Designing a minibinder for a bacterial VOC domain-containing protein

Target sequence: MTDDAVLPHTGAGAPTGSGYGLHHVQLAIPPGSEDECRRFYVGLLGLHEVRKPPALAARGGLWVRGDTLEIHLGVEDDFRPARKAHPGIVVRALDDLAERLGSAGVAVAWDDGFPGFRRFYSCDCVGNRLEFMTPEA

Starting binder: MDAFFRRMRDSTDLSPRARELLERAERVRARGRSGAERAEENRLLRAFFRILDDPDAEADLDQ

Co-folded model of the target and the binder:
Amino acid sequence: MTDDAVLPHTGAGAPTGSGYGLHHVQLAIPPGSEDECRRFYVGLLGLHEVRKPPALAARGGLWVRGDTLEIHLGVEDDFRPARKAHPGIVVRALDDLAERLGSAGVAVAWDDGFPGFRRFYSCDCVGNRLEFMTPEA
Amino acid sequence: MDAFFRRMRDSTDLSPRARELLERAERVRARGRSGAERAEENRLLRAFFRILDDPDAEADLDQ
């Protein structure tokens, strides 16, 4: 038995026939922030840094992967955090993550405005907005 | 975390209300991390993020 039936799906609906899947999310980061981002995404979130294809490695940045989540952190010279745009990331151990982030001084802003889910907003080390969530039991 | 507050203040065109909420949350965090202070920070940041999602929600946050 796998836990496929427990994977939370926000917005999951009837099949479309096109077989859509999400491969990764790209977030922008400022030049020179890779070590900060490594501490956040690898150190705090527990994701693993993966090697970029050689043709892309010269651009800086980093790719992190874990479970079914993959994030590409791409260097952008004029980096500004988006006010609204952010990934929504499903987390099984949501309370454990919230405690880990909070203990490290990362913003944790619980929000009850999404029926059917528990969630909190947060940000990464460079200010990208993040949403962490899990279905209510 | 101070990078979040700094970068959000410096990099985002915030409404006056959103800026006030962010600055208040930062001041609460600087006072300490008691249960009451965490709850106040959470309330302020929740309101801040709601304004970012829907500027019309600012009228509801005067409560």
């Amino acid at each position: 038995m796998t836990d496929d039936a427990v994977l939370p799906h926000t917005g999951a609906g009837a099949p479309t026939g096109s077989g859509y899947g999400l491969h990764h999310v790209q977030l922008a980061i400022p030049p020179g922030s890779e070590d900060e981002c490594r501490r956040f995404y690898v150190g705090l979130l527990g994701l693993h840094e993966v090697r970029k294809p050689p043709a892309l490695a010269a651009r800086g940045g980093l790719w992190v992967r874990g479970d079914t989540l993959e994030i590409h952190l791409g260097v952008e010279d004029d980096f500004r955090p988006a006010r609204k745009a952010h990934p929504g990331i499903v987390v099984r151990a949501l309370d454990d993550l919230a405690e880990r982030l909070g203990s490290a001084g990362v913003a944790v802003a619980w929000d009850d405005g999404f029926p059917g889910f528990r969630r909190f907003y947060s940000c990464d080390c460079v200010g990208n907005r993040l949403e962490f969530m899990t279905p209510e039991a | 975390m101070d990078a979040f507050f700094r970068r959000m203040r410096d990099s985002t065109d915030l409404s006056p209300r959103a800026r006030e909420l962010l600055e208040r949350a930062e001041r609460v965090r600087a006072r300490g991390r008691s249960g009451a202070e965490r709850a106040e920070e959470n309330r302020l940041l929740r309101a801040f993020f709601r304004i970012l999602d829907d500027p019309d929600a600012e009228a509801d946050l005067d409560q």

The structures and binding outcomes described here all come from computational prediction, with nothing measured.

1. What does M8I do in the binder's first helix? Computed binding goes up, and this mutant becomes the baseline. Methionine only grazes target P81 and G127, whereas isoleucine rests against C123 and G127, perhaps because its compact, branched shape fits better. The pose also shifts, adding contacts with target V106 and A107 and costing binder R50 its salt bridges, so the gain may not be purely local.

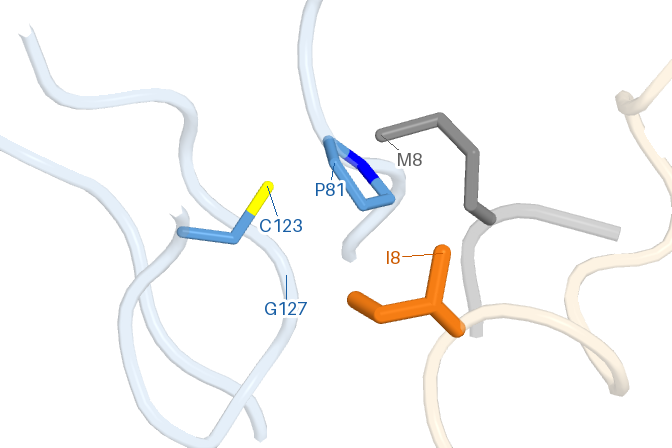
M8I beside target P81, C123 and G127, with the old side chain gray, the new one orange and target residues blue. The close-ups each come from a single predicted structure, whose polar contacts are dashed; a bond that most other predictions lack is treated as absent in the text.

2. How does F4H, in the same helix, fare? Computed binding goes up sharply, and the mutation is kept. Histidine retains phenylalanine's packing against target V106, A107 and C123 and adds hydrogen bonds to the backbones of A107 and C123. Its ring nitrogens probably satisfy polar groups that an all-carbon ring cannot.

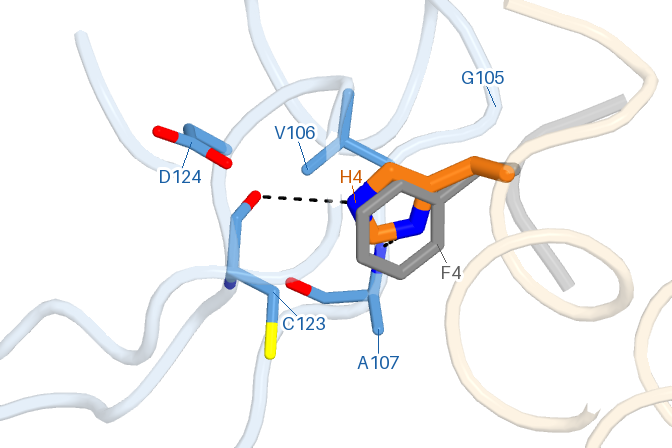
F4H with target V106, A107 and C123.

3. What happens with H4K+D53Y? Computed binding goes down steeply, and the baseline stays. The pair replaces the hydrogen-bonding histidine and a third-helix aspartate that forms a salt bridge with target R129. The mutant cannot be placed reliably on the target, so its contacts are unknown, and neither mutation alone can be blamed.

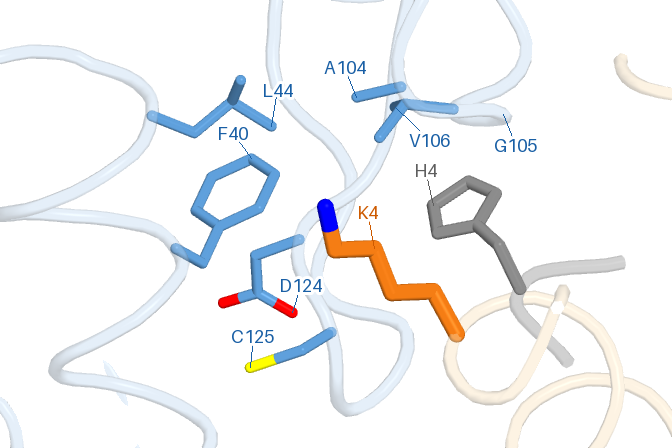
H4K with target V106, D124 and C125.

4. Does D13E, in the loop after the first helix, change anything? Computed binding holds about level, so aspartate stays. It makes a salt bridge and a backbone hydrogen bond with target R83, while the longer glutamate only brushes R80 and R83. Those bonds appear dispensable.

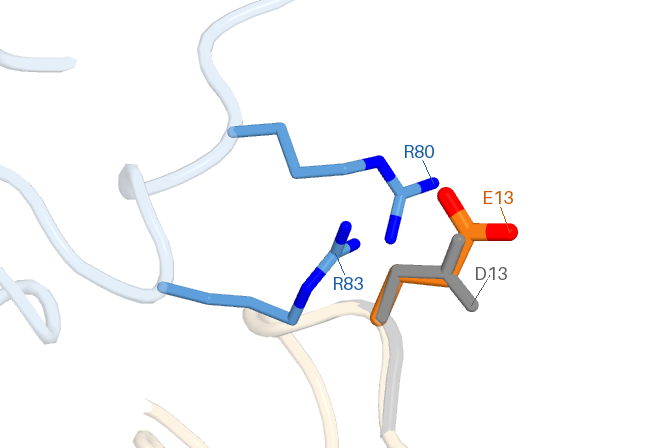
D13E near target R80 and R83.

5. What comes of R7E in the first helix? Computed binding goes down, and the mutant is dropped. Arginine forms a salt bridge with target E36 and a hydrogen bond to the C125 backbone; glutamate keeps only the packing against V126. Placing a negative charge near E36 is a likely cost.

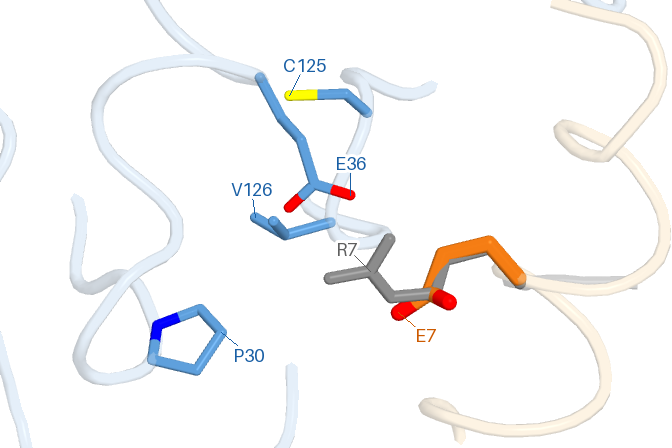
R7E with target E36, C125 and V126.

6. How about T12P in the binder's loop? This mutant is set aside, as computed binding goes down. Threonine lies loosely near target P81, R83 and G127, while proline leans on R80. Binder S11 loses contact with P81, and binder D13 with R83. Since D13E gives up the same R83 bonds harmlessly, proline's constraint on the loop backbone may matter more.

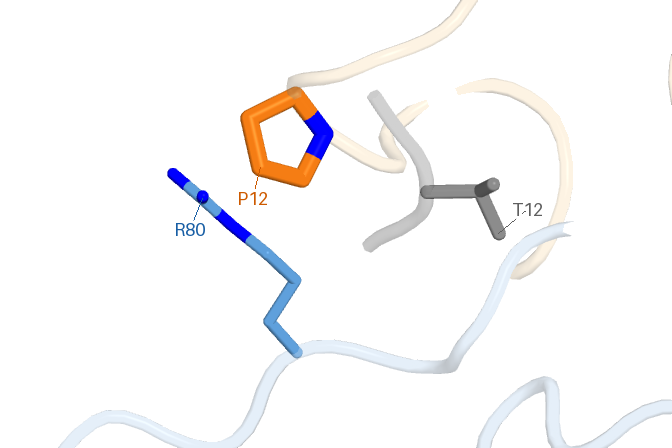
T12P near target R80, with the old binder laid onto the new pose.

7. What does D53G do in the third helix? Computed binding is essentially unchanged, and the baseline stands. The salt bridge with target R129 disappears, but the backbone hydrogen bond to K84 survives, and binder F49 gains a backbone hydrogen bond to R129. The aspartate's charge seems unnecessary.

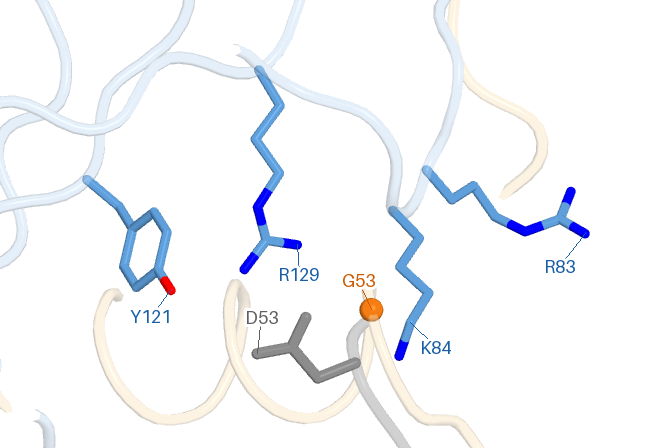
D53G with target K84 and R129.

8. And F49M, one turn earlier? Computed binding goes down by a wide margin, so phenylalanine remains. Its ring spans target A109, Y121, S122, C123 and R129, whereas methionine reaches only Y121 and R129. A broad, rigid ring probably covers this strand surface better than a thin, flexible chain.

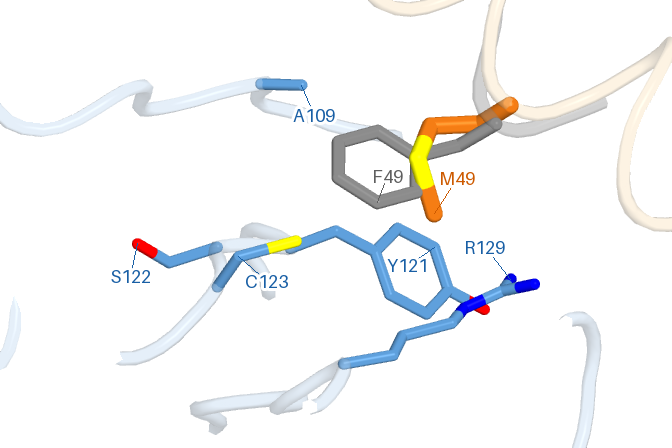
F49M against target A109, Y121, S122, C123 and R129.

9. What is the effect of T12W? Computed binding goes down, and the mutation is not kept. Unlike the loosely placed threonine, tryptophan presses against target P81, A82, R83 and C123 and hydrogen-bonds to the P81 backbone. Binder D13 and D53 each lose a bond nearby. The bulky ring may crowd the loop, but the contacts alone do not explain the decline.

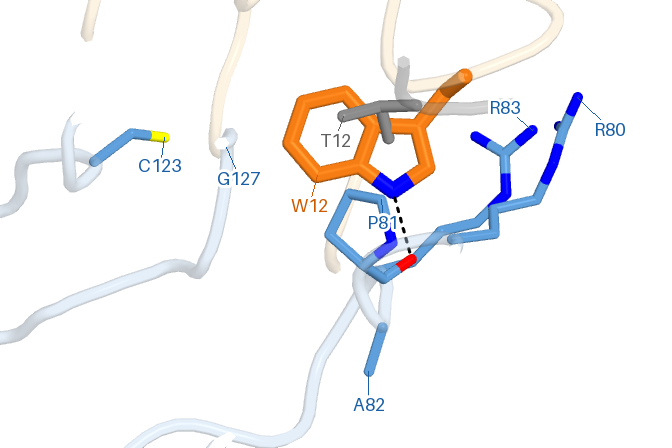
T12W with target P81, A82, R83 and C123.

10. How does L45R play out in the third helix? Computed binding goes down heavily, leaving the baseline in place. Leucine sits on target A107 and A109, while arginine touches only A107. Binder H4 also leaves A107 for target F40, D124 and C125, and binder R7 loses its salt bridge. A long, charged side chain seems to suit this small nonpolar patch poorly.

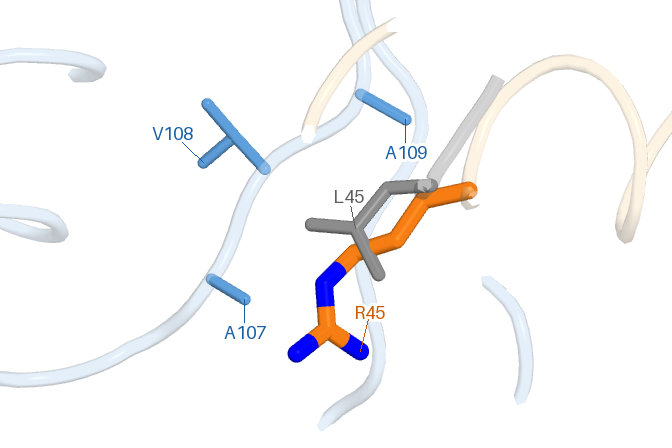
L45R beside target A107 and A109.

11. What follows from R29E in the second helix? The mutant is discarded because computed binding goes down sharply. Arginine hydrogen-bonds to the backbones of target G102 and V106 and lies against G105, which glutamate merely skims. Glutamate cannot donate hydrogen bonds to backbone carbonyls, so an anchor is probably lost. Binder H4 again slips off A107.

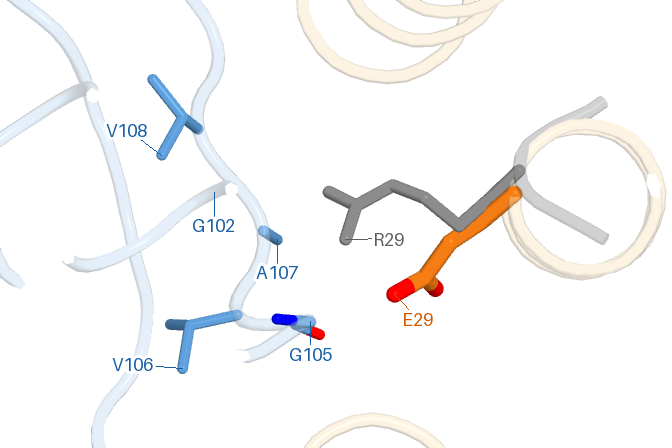
R29E with target G102, G105 and V106.

12. What does R7F+R38A bring? Computed binding goes down a long way, and neither mutation is kept. Phenylalanine lies against target C125 and V126 but cannot replace arginine's salt bridge with E36. In the third helix, alanine gives up the salt bridge with target E99 and makes no lasting contact. Removing both positive charges may explain the drop, though their shares are unknown.

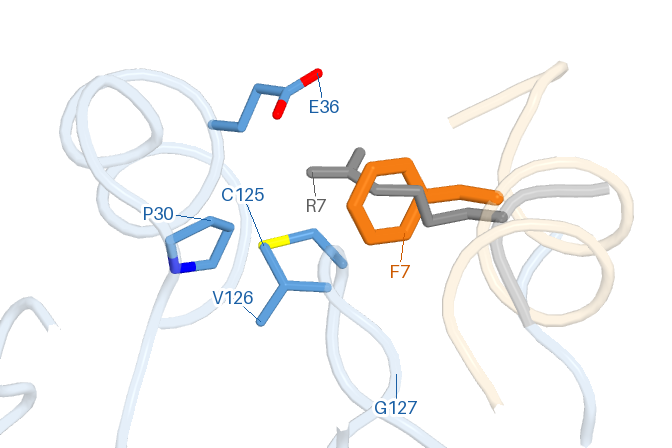
R7F with target E36, C125 and V126.

13. Where does D2N+T12M lead? Computed binding goes up, and the pair joins the baseline. Near the binder's N-terminus, aspartate has no stable contact, whereas asparagine, whose amide can donate hydrogen bonds, bonds to the backbone of target G105. Methionine turns threonine's glancing contact with P81 into packing, possibly helped by its flexibility. Either mutation, or both, could supply the gain.

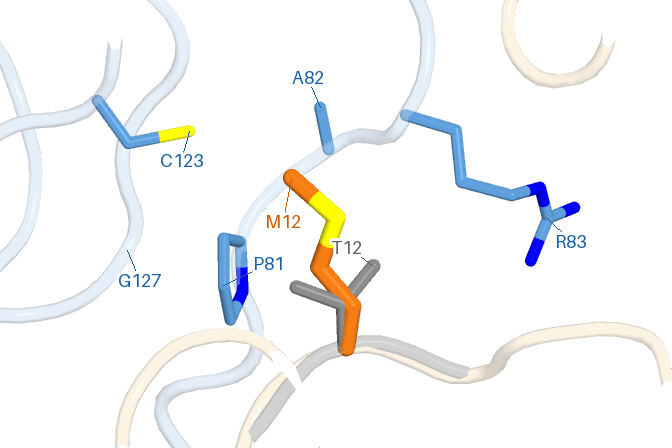
T12M with target P81, R83 and G127.

14. Does R46V in the third helix make a difference? Computed binding barely moves, and arginine stays. Valine trades salt bridges with target D111 and D112 for nonpolar contact with A109. Either the new packing compensates or the bridges contribute little.

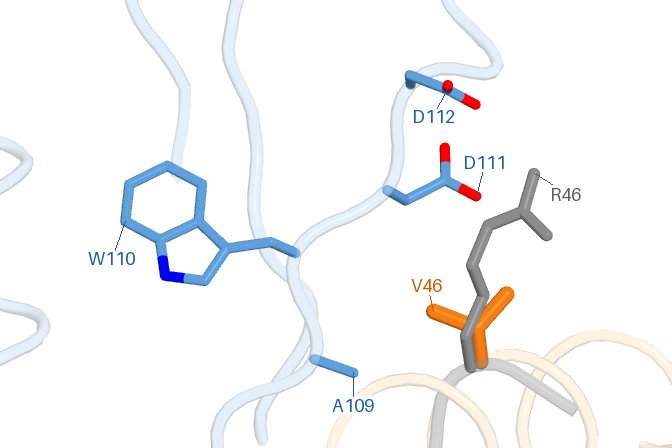
R46V with target A109, D111 and D112.

15. What about R7K? Computed binding stays much the same, as does the baseline. Lysine keeps the packing against target V126 but loses the salt bridge with E36. Set against R7E, this suggests that the charge near E36 matters more than the particular bridge.

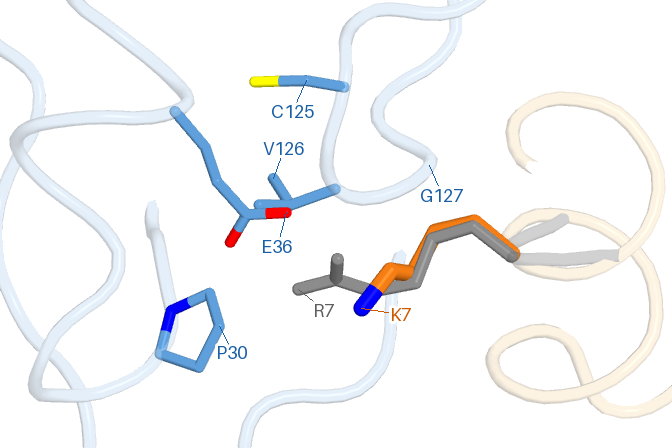
R7K with target E36 and V126.

16. What results from H4E? Computed binding goes down steeply, so histidine is retained. Glutamate touches target V106 and C125 but loses the packing and backbone hydrogen bonds at A107 and C123. Binder R33 also loses its hydrogen bond to target S103. Together with F4H, this points to a site that favors a ring able to form hydrogen bonds.

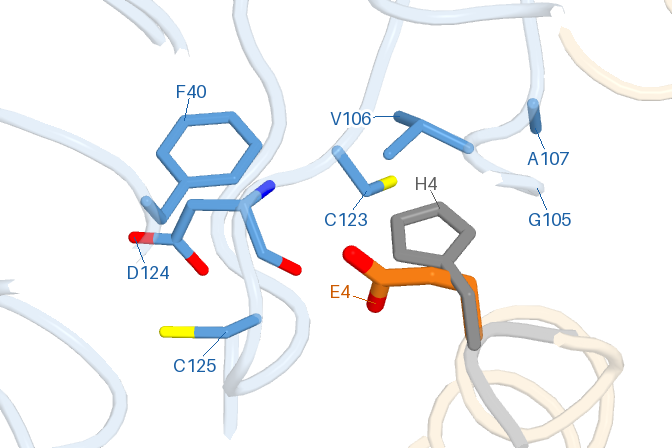
H4E with target V106, A107, C123 and C125.

17. How does R46S compare? Computed binding is about even, and the baseline is unchanged. Serine replaces the salt bridges to target D111 and D112 with a hydrogen bond to the W110 backbone. Since both valine and serine are tolerated, those bridges seem optional.

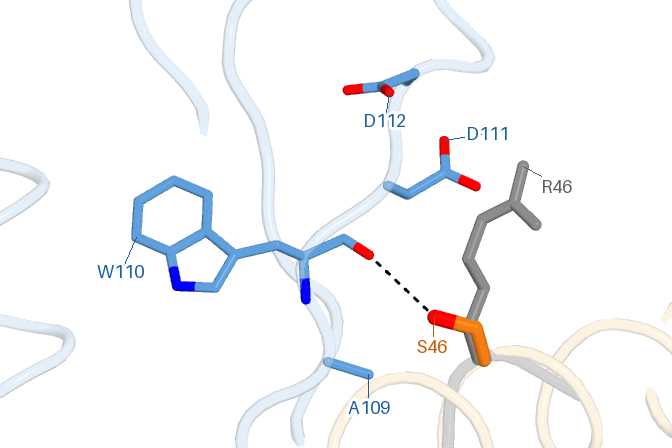
R46S with target W110, D111 and D112.

The best design overall carries D2N+F4H+M8I+T12M. Its computed binding is far above that of the starting binder, and its interface is predicted with confidence.

Final binder: MNAHFRRIRDSMDLSPRARELLERAERVRARGRSGAERAEENRLLRAFFRILDDPDAEADLDQ

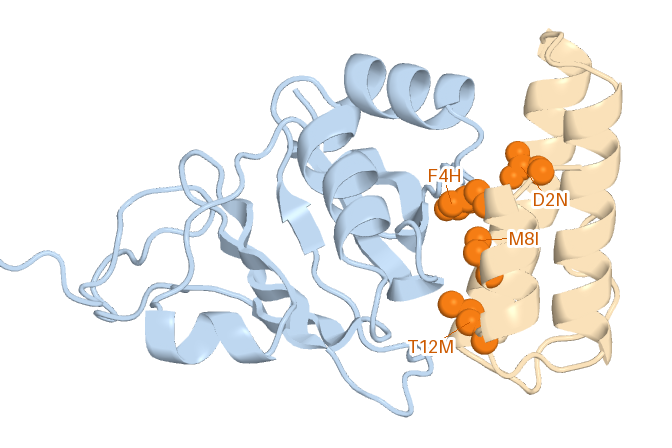
The whole final complex, with the target pale blue, the binder pale orange and side chains that differ from the start as orange spheres.

What does this target want from a binder? The predictions favor close coverage of target V106 to A109 and the Y121 to C123 strand, backed by hydrogen bonds to the target's backbone. On the binder, that means histidine at 4 to pack and hydrogen-bond, an aromatic ring at 49, nonpolar leucine at 45, branched isoleucine at 8, and arginine at 29 to reach the G102 and V106 backbones. Binder N2 and M12 are favored as a pair, and position 7 accepts either arginine or lysine.

The salt bridges from binder D13, R46 and D53 can each be lost at little predicted cost, while the one from R38 is untested on its own. The predictions argue against glutamate at binder positions 4, 7 or 29, arginine at 45, methionine at 49, and proline or tryptophan at 12.